Student: The target is a bacterial single-stranded DNA-binding protein, with this sequence: MNKVFLTGKVQGKPEVVYTPKGERIVMFPLWVEEGDFSIDVVFVDREGTPYPADTAKAGVMVGGSLARVPGKGRDALRLTAKKILWMEE

The starting minibinder is: DPGSTVSVSFKSPNIAVILEVKNGEVSVTMHLRVASLSKRERRLIREQKRFFREFFGVEAEEIGVNAEEIAALQ

Here is the predicted structure of the unmutated complex.
């Protein structure tokens, strides 16, 4: 089983990129206060979910799985999100 | 990793969310100061319940609490 649920705050401005097929990928560092750590989150937005334009410190709930960062070896992990809830304001 | 309690990361004196894992089953309890919830907070609660239903496949249980009870959860 590879299922992770974290809550935290978005650090910095989320970066948006597109795949060659036009899929929107949203990436941002997530600050997890309870564990005192940050983890990179990658979310493939197939539904065109509105990106909060001005919520660099927005609270979020993220559900997904851990994946190894390509080219970084086994010690580098990121969270591949399947579902995100942006808790604005 | 297995079995823990999770609080919602945003600061709200009126909402505390408890997630437990027992024997591989997830349960979610939302402790709410119902009389003090704003419209924005009620919308957030609905969205959180939807998140838990879609990601974990569980219906969150709602429990009404007073100010002292919710402060003890945070």
């Amino acid at each position: 089983m590879n299922k992770v649920f974290l809550t935290g705050k978005v650090q910095g401005k989320p970066e948006v990129v597109y795949t060659p097929k036009g899929e929107r990928i949203v990436m941002f560092p997530l600050w997890v206060e309870e564990g005192d750590f940050s983890i990179d989150v990658v979310f493939v937005d197939r539904e065109g979910t509105p990106y909060p334009a001005d919520t660099a410190k927005a609270g979020v709930m993220v559900g997904g799985s851990l994946a190894r960062v390509p080219g970084k070896g086994r010690d580098a992990l990121r969270l591949t999100a399947k579902k995100i809830l942006w808790m604005e304001e | 990793d297995p079995g823990s309690t999770v609080s919602v990361s945003f600061k709200s004196p009126n909402i505390a969310v408890i997630l437990e894992v027992k024997n591989g089953e997830v349960s979610v309890t939302m402790h709410l100061r119902v009389a003090s919830l704003s419209k924005r907070e009620r919308r957030l609660i609905r969205e959180q319940k939807r998140f838990f239903r879609e990601f974990f496949g569980v219906e969150a249980e709602e429990i009404g609490v007073n100010a002292e009870e919710i402060a003890a959860l945070q």

Tutor: Every structure and binding effect we discuss is predicted by computation rather than measured.

Student: What does K11F/F51I do in the first round?

Tutor: It is inferior by the score, and the complex can no longer be modelled with confidence. Lys11, on the binder's first strand, has no stable contact to lose. Phe51, on its first helix, lies against target Phe5, Met61, Val62, Lys83, Ile84 and Leu85. Isoleucine probably cannot cover that broad patch as a ring does, though the swaps are not tested separately. The starting sequence remains the working design.

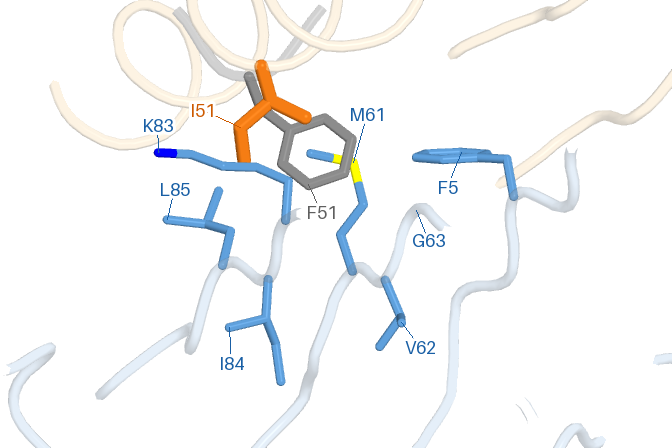
F51I, with the old side chain in gray, the new one in orange and target residues, including Phe5, Met61 and Leu85, in blue. The close-ups each come from a single predicted structure, whose polar contacts are dashed; a bond that most other predictions lack is treated as absent in the text.

Student: How about S9K/F55S?

Tutor: This pair is also inferior, with no reliable placement on the target. Binder Ser9, on the first strand, only grazes target Thr7, while Phe55, on the first helix, covers target Lys3, Gly63 and Gly64. Glycines have no side chain, so a flat ring can settle close to their backbone. Serine would probably leave that surface bare, but the new lysine may also contribute.

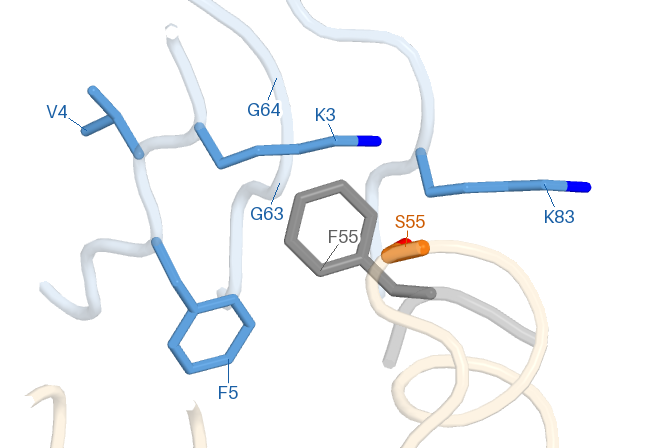
F55S beside target Lys3, Gly63 and Gly64.

Student: And F55Q on its own?

Tutor: The score puts it below the working design, and the binding geometry is again uncertain. This time the loss belongs to binder position 55 alone. Glutamine is longer than serine, but its flexible, polar side chain seems a poor substitute for a ring over the target's glycines.

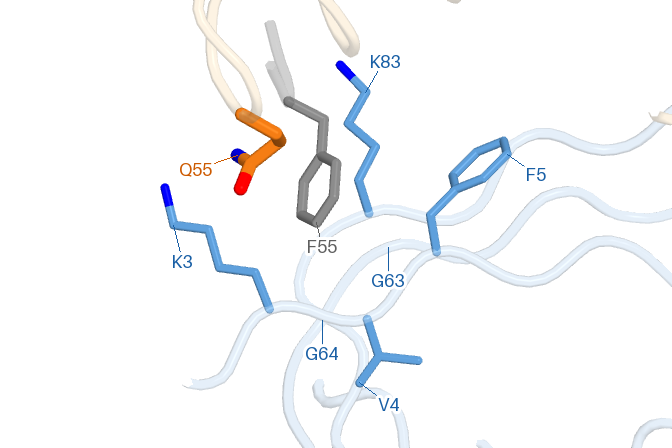
F55Q near target Lys3, Phe5, Gly63 and Gly64.

Student: What happens with S9V?

Tutor: It is superior by the score and becomes the working design. Where binder Ser9 skimmed target Thr7, Val9 rests against target Phe5. Valine suits a strand, and it plausibly adds to the hydrophobic cluster that binder Leu19, Phe51, Phe52 and Phe56 form around that ring.

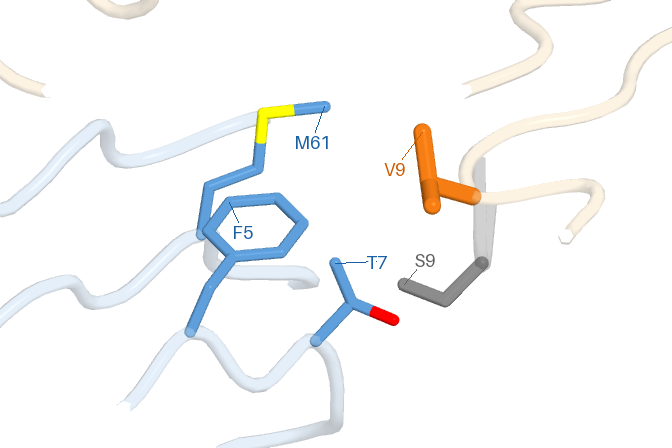
S9V with target Phe5, Thr7 and Met61, the old binder superimposed on the new pose.

Student: Where does Q48F/F55D land?

Tutor: It is far inferior by the score, and its docking cannot be trusted. In the working design, Gln48 on the first helix touches target Met61 and Leu85. Binder Phe55 now reaches target Val4 and Phe5 as well as Lys3 and the glycines, with a backbone hydrogen bond to Lys3. Burying an aspartate there is probably costly, even near a lysine. The effect of Phe48 cannot be separated out.

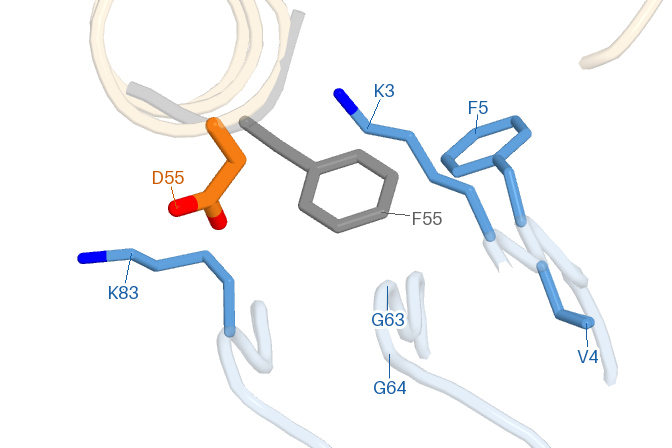
F55D near target Lys3, Phe5 and Gly63, the variant superimposed on the earlier design's pose.

Student: What about R40N/E47F, both on the first helix?

Tutor: The result is inferior, so neither swap is kept. Binder Arg40 donates a hydrogen bond to the backbone of target Glu88, whereas the shorter Asn40 holds no lasting contact. Binder Phe47 leans on target Leu85 just as Glu47 did, gaining no new partner. Losing a long, positive side chain beside the target's acidic tail is a plausible cause.

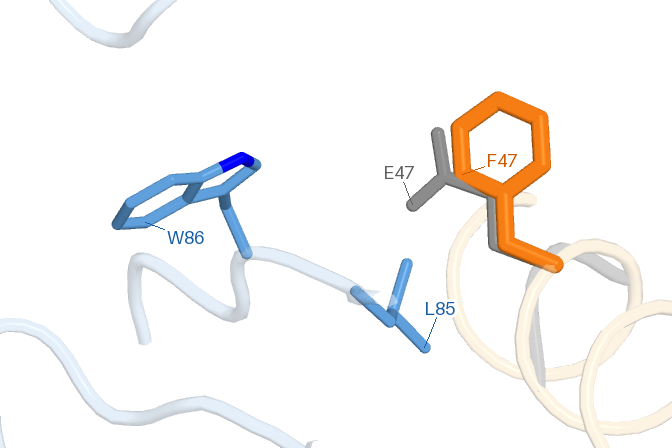
E47F beside target Leu85 and Trp86.

Student: How does V8T/I18T/Q48M/N66E compare?

Tutor: It is about level by the score, and the working design stays. Binder positions 8 and 18, on strands, and 66, in a loop, make no regular contact with the target before or after. Binder Met48 meets target Met61 and Leu85 as glutamine did. Methionine suits those greasy neighbours chemically, but this combination shows no net benefit.

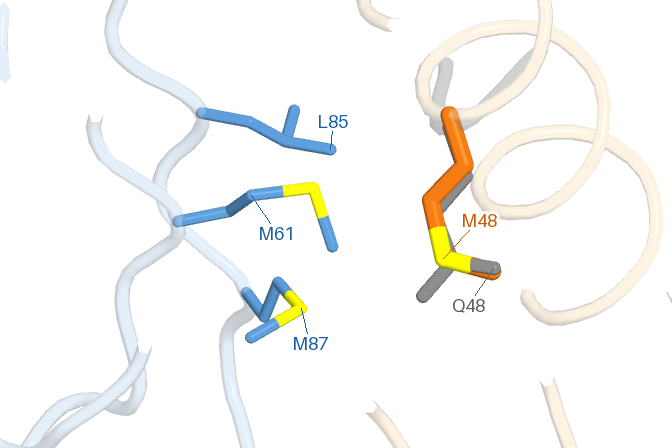
Q48M among target Met61, Leu85 and Met87.

Student: What does F55I give?

Tutor: A design that is far inferior by the score, with no dependable model of the complex. Isoleucine is hydrophobic, so greasiness alone is not enough at binder position 55. Its branched shape probably cannot reproduce the ring's flat fit across target Lys3, Val4, Phe5, Gly63 and Gly64, and it is less comfortable in a helix.

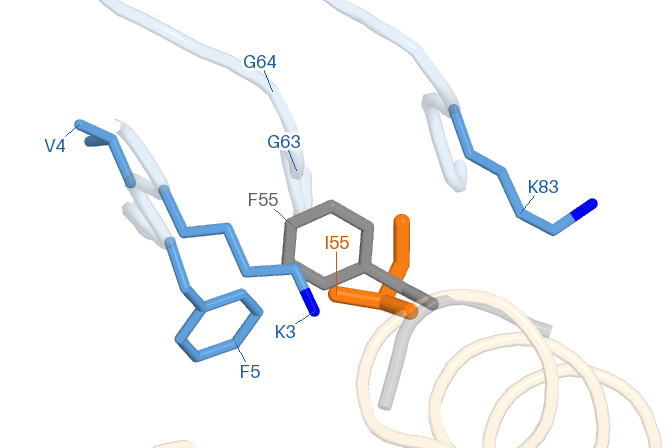
F55I facing target Lys3, Val4, Phe5, Gly63 and Gly64.

Student: And R40Y/E47F/F52Q/F56L?

Tutor: By the score this set is far inferior, and the binder's position becomes uncertain. It replaces Arg40, which bonds to the backbone of target Glu88, and Glu47, which touches target Leu85. It also removes the ring of binder Phe52 from target Phe5 and Met61, and that of binder Phe56 from target Phe5. Thinning this aromatic cluster is a likely problem, but no single swap can be blamed.

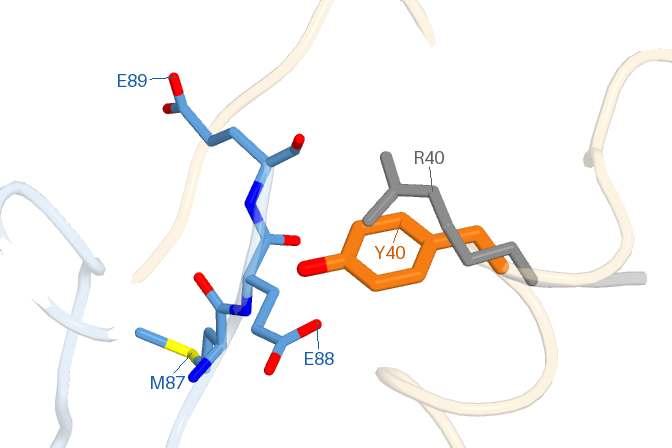
R40Y near target Met87, Glu88 and Glu89, the variant superimposed on the earlier design's pose.

Student: What about F10I, on the first strand?

Tutor: It comes out inferior. Binder Phe10 sits against target Met87, and Ile10 keeps that contact while adding target Met61, so the contacts alone do not explain the drop. Methionine's sulfur often interacts favorably with aromatic rings, which may be what isoleucine lacks.

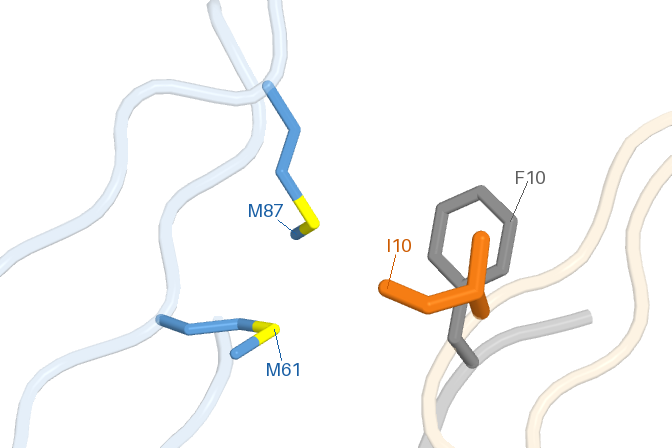
F10I with target Met61 and Met87.

Student: How does Q48L/F55S fare?

Tutor: The score rates it far inferior, and no convincing complex emerges. Leucine might be expected to suit target Met61 and Leu85, which binder Gln48 touches. But Ser55 again takes the binder's ring away from the surface around target Gly63 and Gly64. That fits the earlier losses at this position, and leaves the worth of Leu48 unknown.

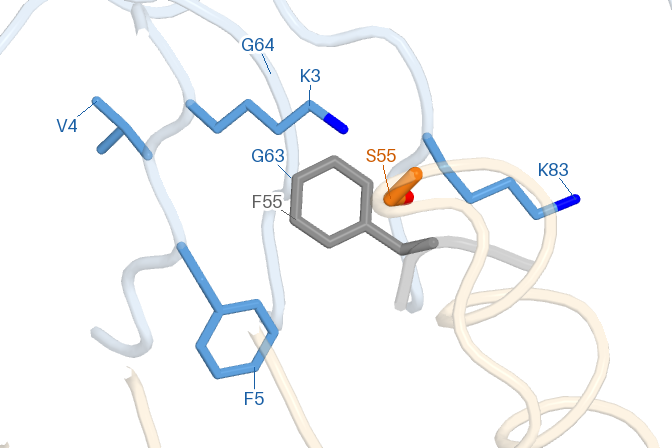
F55S next to target Lys3, Phe5, Gly63 and Gly64.

Student: What comes of V6R/E47D?

Tutor: This pair is superior by the score, and both swaps enter the working design. The contacts do not show why. Binder position 6, on the first strand, has no persistent target contact by now, as either valine or arginine. Binder Asp47 touches target Leu85 as the longer glutamate did. Neither swap can take the credit alone.

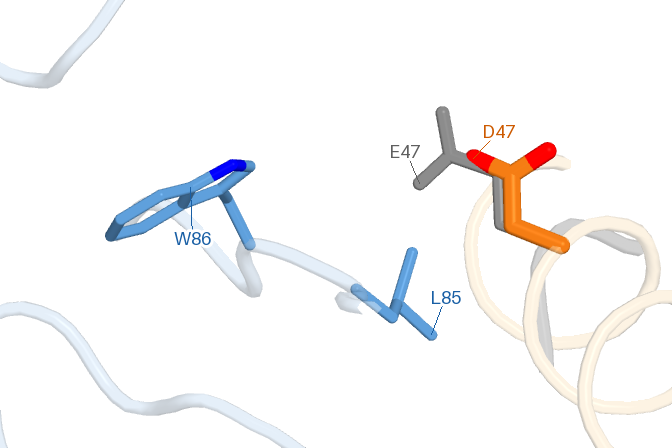
E47D alongside target Leu85 and Trp86.

Student: Does E54D/E68A change anything?

Tutor: The score is essentially unchanged, so the pair is not adopted. Binder Glu54, on the first helix, lies against target Lys83 and forms a salt bridge with it, and Asp54 does both as well. Either acid apparently reaches the flexible lysine. Position 68, on the binder's second helix, makes no stable contact either way.

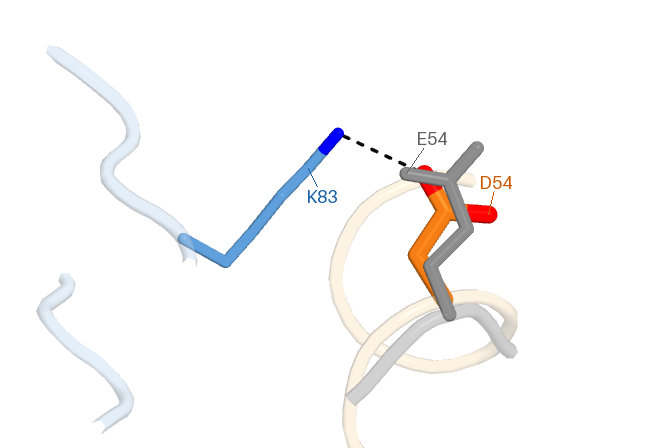
E54D opposite target Lys83.

Student: And E41Q alone?

Tutor: It ties, roughly, with the working design and is left out. Neither glutamate nor glutamine at this position on the binder's first helix engages the target consistently. Binder Gln48 picks up a contact with target Met87, without a noticeable benefit.

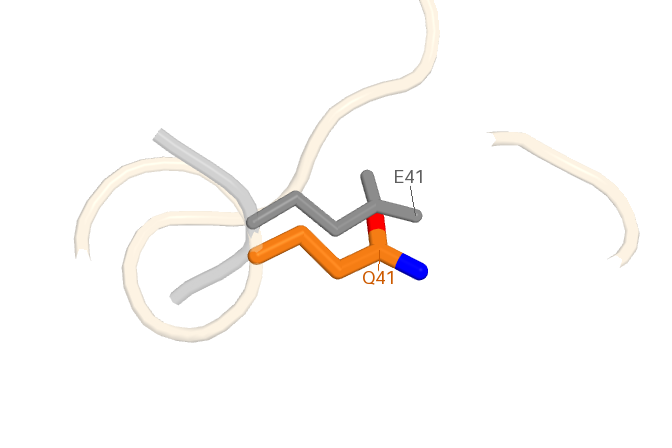
E41Q, with no target residue close enough to be drawn.

Student: What about R40K?

Tutor: The two are comparable by the score, and arginine stays. Binder Arg40 rests on target Glu89 and hydrogen-bonds to the backbone of Glu88. Lys40 also rests on Glu89 and bonds to that residue's backbone instead. Either long, positive side chain seems to serve beside this acidic tail.

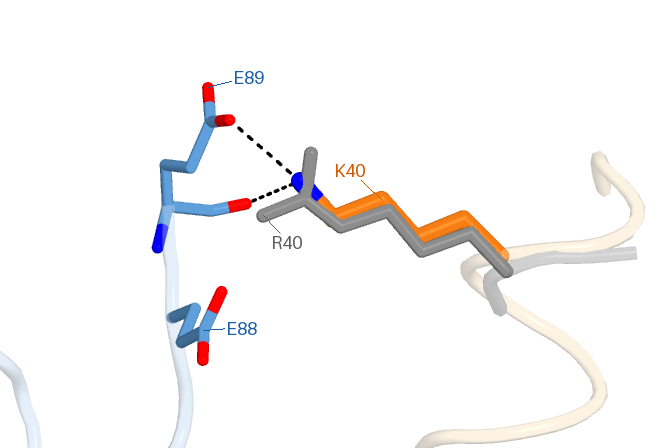
R40K near target Glu88 and Glu89.

Student: How does E41Q/Q48M/E54D/Q74N turn out?

Tutor: It is superior by the score, and the whole set is carried forward. Binder Gln41 now hydrogen-bonds to target Glu89, where glutamate had no stable contact. Binder Met48 keeps target Met61 and Leu85, Asp54 keeps the salt bridge to target Lys83, and Asn74, at the binder's end, stays clear of the target. Elsewhere, binder Phe10 reaches target Glu89, binder Ser12 hydrogen-bonds to it, and binder Phe55 regains a contact with target Phe5 that had lapsed.

A better hold on the target's tail may explain the gain. Still, E41Q alone makes no difference, and Q48M and E54D each appear earlier in neutral sets, so the credit goes to the combination.

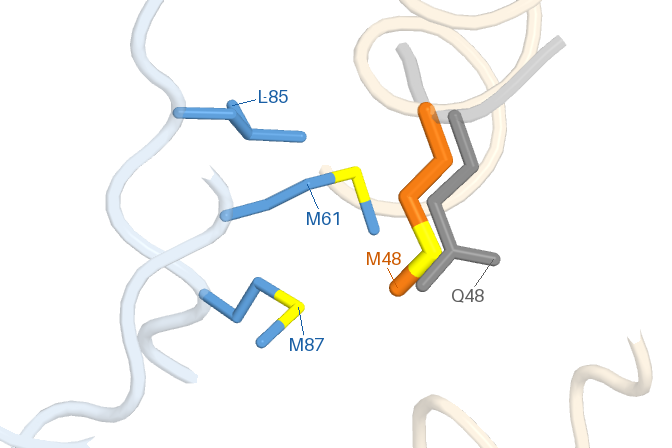
Q48M with target Met61, Leu85 and Met87.

Student: What does R40K do in this new background?

Tutor: Again the score hardly moves, and arginine is retained. Here binder Arg40 simply lies against target Glu89. Lys40 touches both Glu88 and Glu89 and forms a salt bridge with Glu88. An exposed ion pair often adds little, perhaps because water already satisfies both charges.

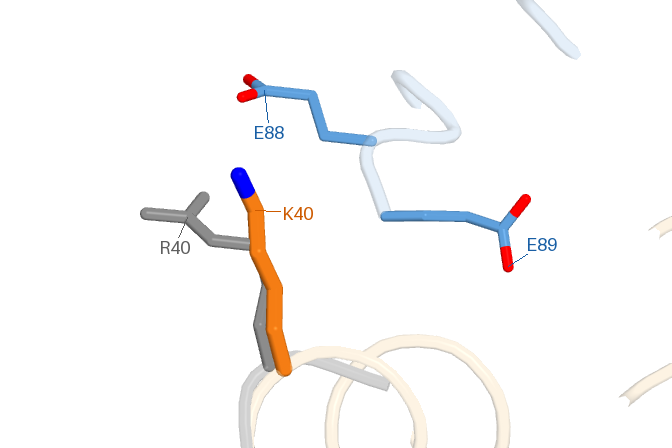
R40K beside target Glu88 and Glu89.

Student: And F10H/F55L?

Tutor: That variant is inferior by the score. Binder His10 keeps target Met87 but loses Glu89. Binder Leu55 retains the backbone hydrogen bond to target Lys3 and touches Phe5 and Gly63, but its packing against Lys3, Val4 and Gly64 is gone. Binder Val9 gains target Met61, while binder Arg50 comes close to target Lys83, a like charge. Reduced coverage and repulsion could both contribute, and neither swap is kept.

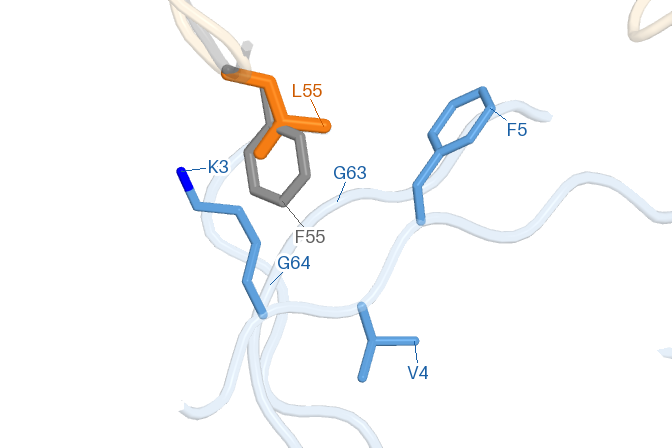
F55L near target Lys3, Phe5 and Gly63.

Student: What about F10W/Q41W/R50K/D54E?

Tutor: It too is inferior, and the working design stands. Binder Trp10 keeps target Met87 but trades Glu89 for Gly59. Binder Trp41 loses the hydrogen bond to target Glu89, and binder Arg40 also leaves that residue. Binder Lys50 gives up arginine's faint touch on target Lys83, while Glu54 preserves the salt bridge. New contacts, of binder Met48 with target Met87 and binder Phe55 with target Lys83, evidently do not compensate. Loosening the hold on Glu89 is the likeliest explanation, though no swap is isolated.

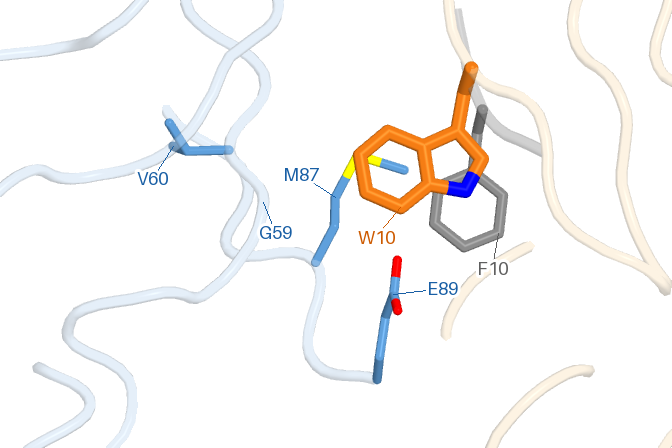
F10W with target Gly59, Val60, Met87 and Glu89.

Student: Which design is best overall?

Tutor: The one carrying V6R/S9V/E41Q/E47D/Q48M/E54D/Q74N. It is far superior to the start by the score, and its interface is predicted with confidence. Its sequence is: DPGSTRSVVFKSPNIAVILEVKNGEVSVTMHLRVASLSKRQRRLIRDMKRFFRDFFGVEAEEIGVNAEEIAALN

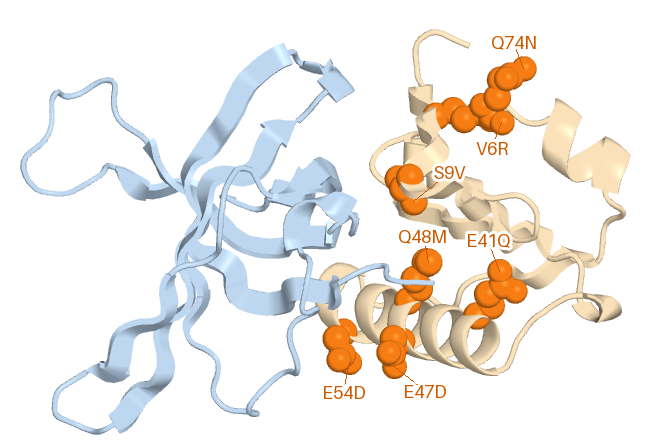
The whole final complex, with the target in pale blue, the binder in pale orange and the side chains that differ from the start as orange spheres.

Student: So what does this target want from a binder?

Tutor: The predictions favor a hydrophobic, largely aromatic face against the target's strands. Binder Phe51 spans the patch around target Phe5, Met61 and Leu85, while Phe55 covers the glycines. Binder Phe52, Phe56, Leu19 and Val9 surround target Phe5, with valine preferred to serine at position 9. Binder Phe10 and Leu44 meet target Met87, and glutamine or methionine at binder position 48 fits against target Met61 and Leu85.

At the edges, they favor an acid at binder position 54 for target Lys83, arginine or lysine at 40 beside the acidic tail, and hydrogen-bond donors such as Ser12 and Gln41 for target Glu89. Binder Asp47 and Arg6 help as a pair, for unclear reasons.

Above all, the predictions argue against replacing binder Phe55, since every variant without it is inferior, whether the substitute is polar, charged or aliphatic. They also discourage replacing binder Phe10 and, on evidence from combined swaps only, removing the binder's other interface rings or giving up contact with the target's tail.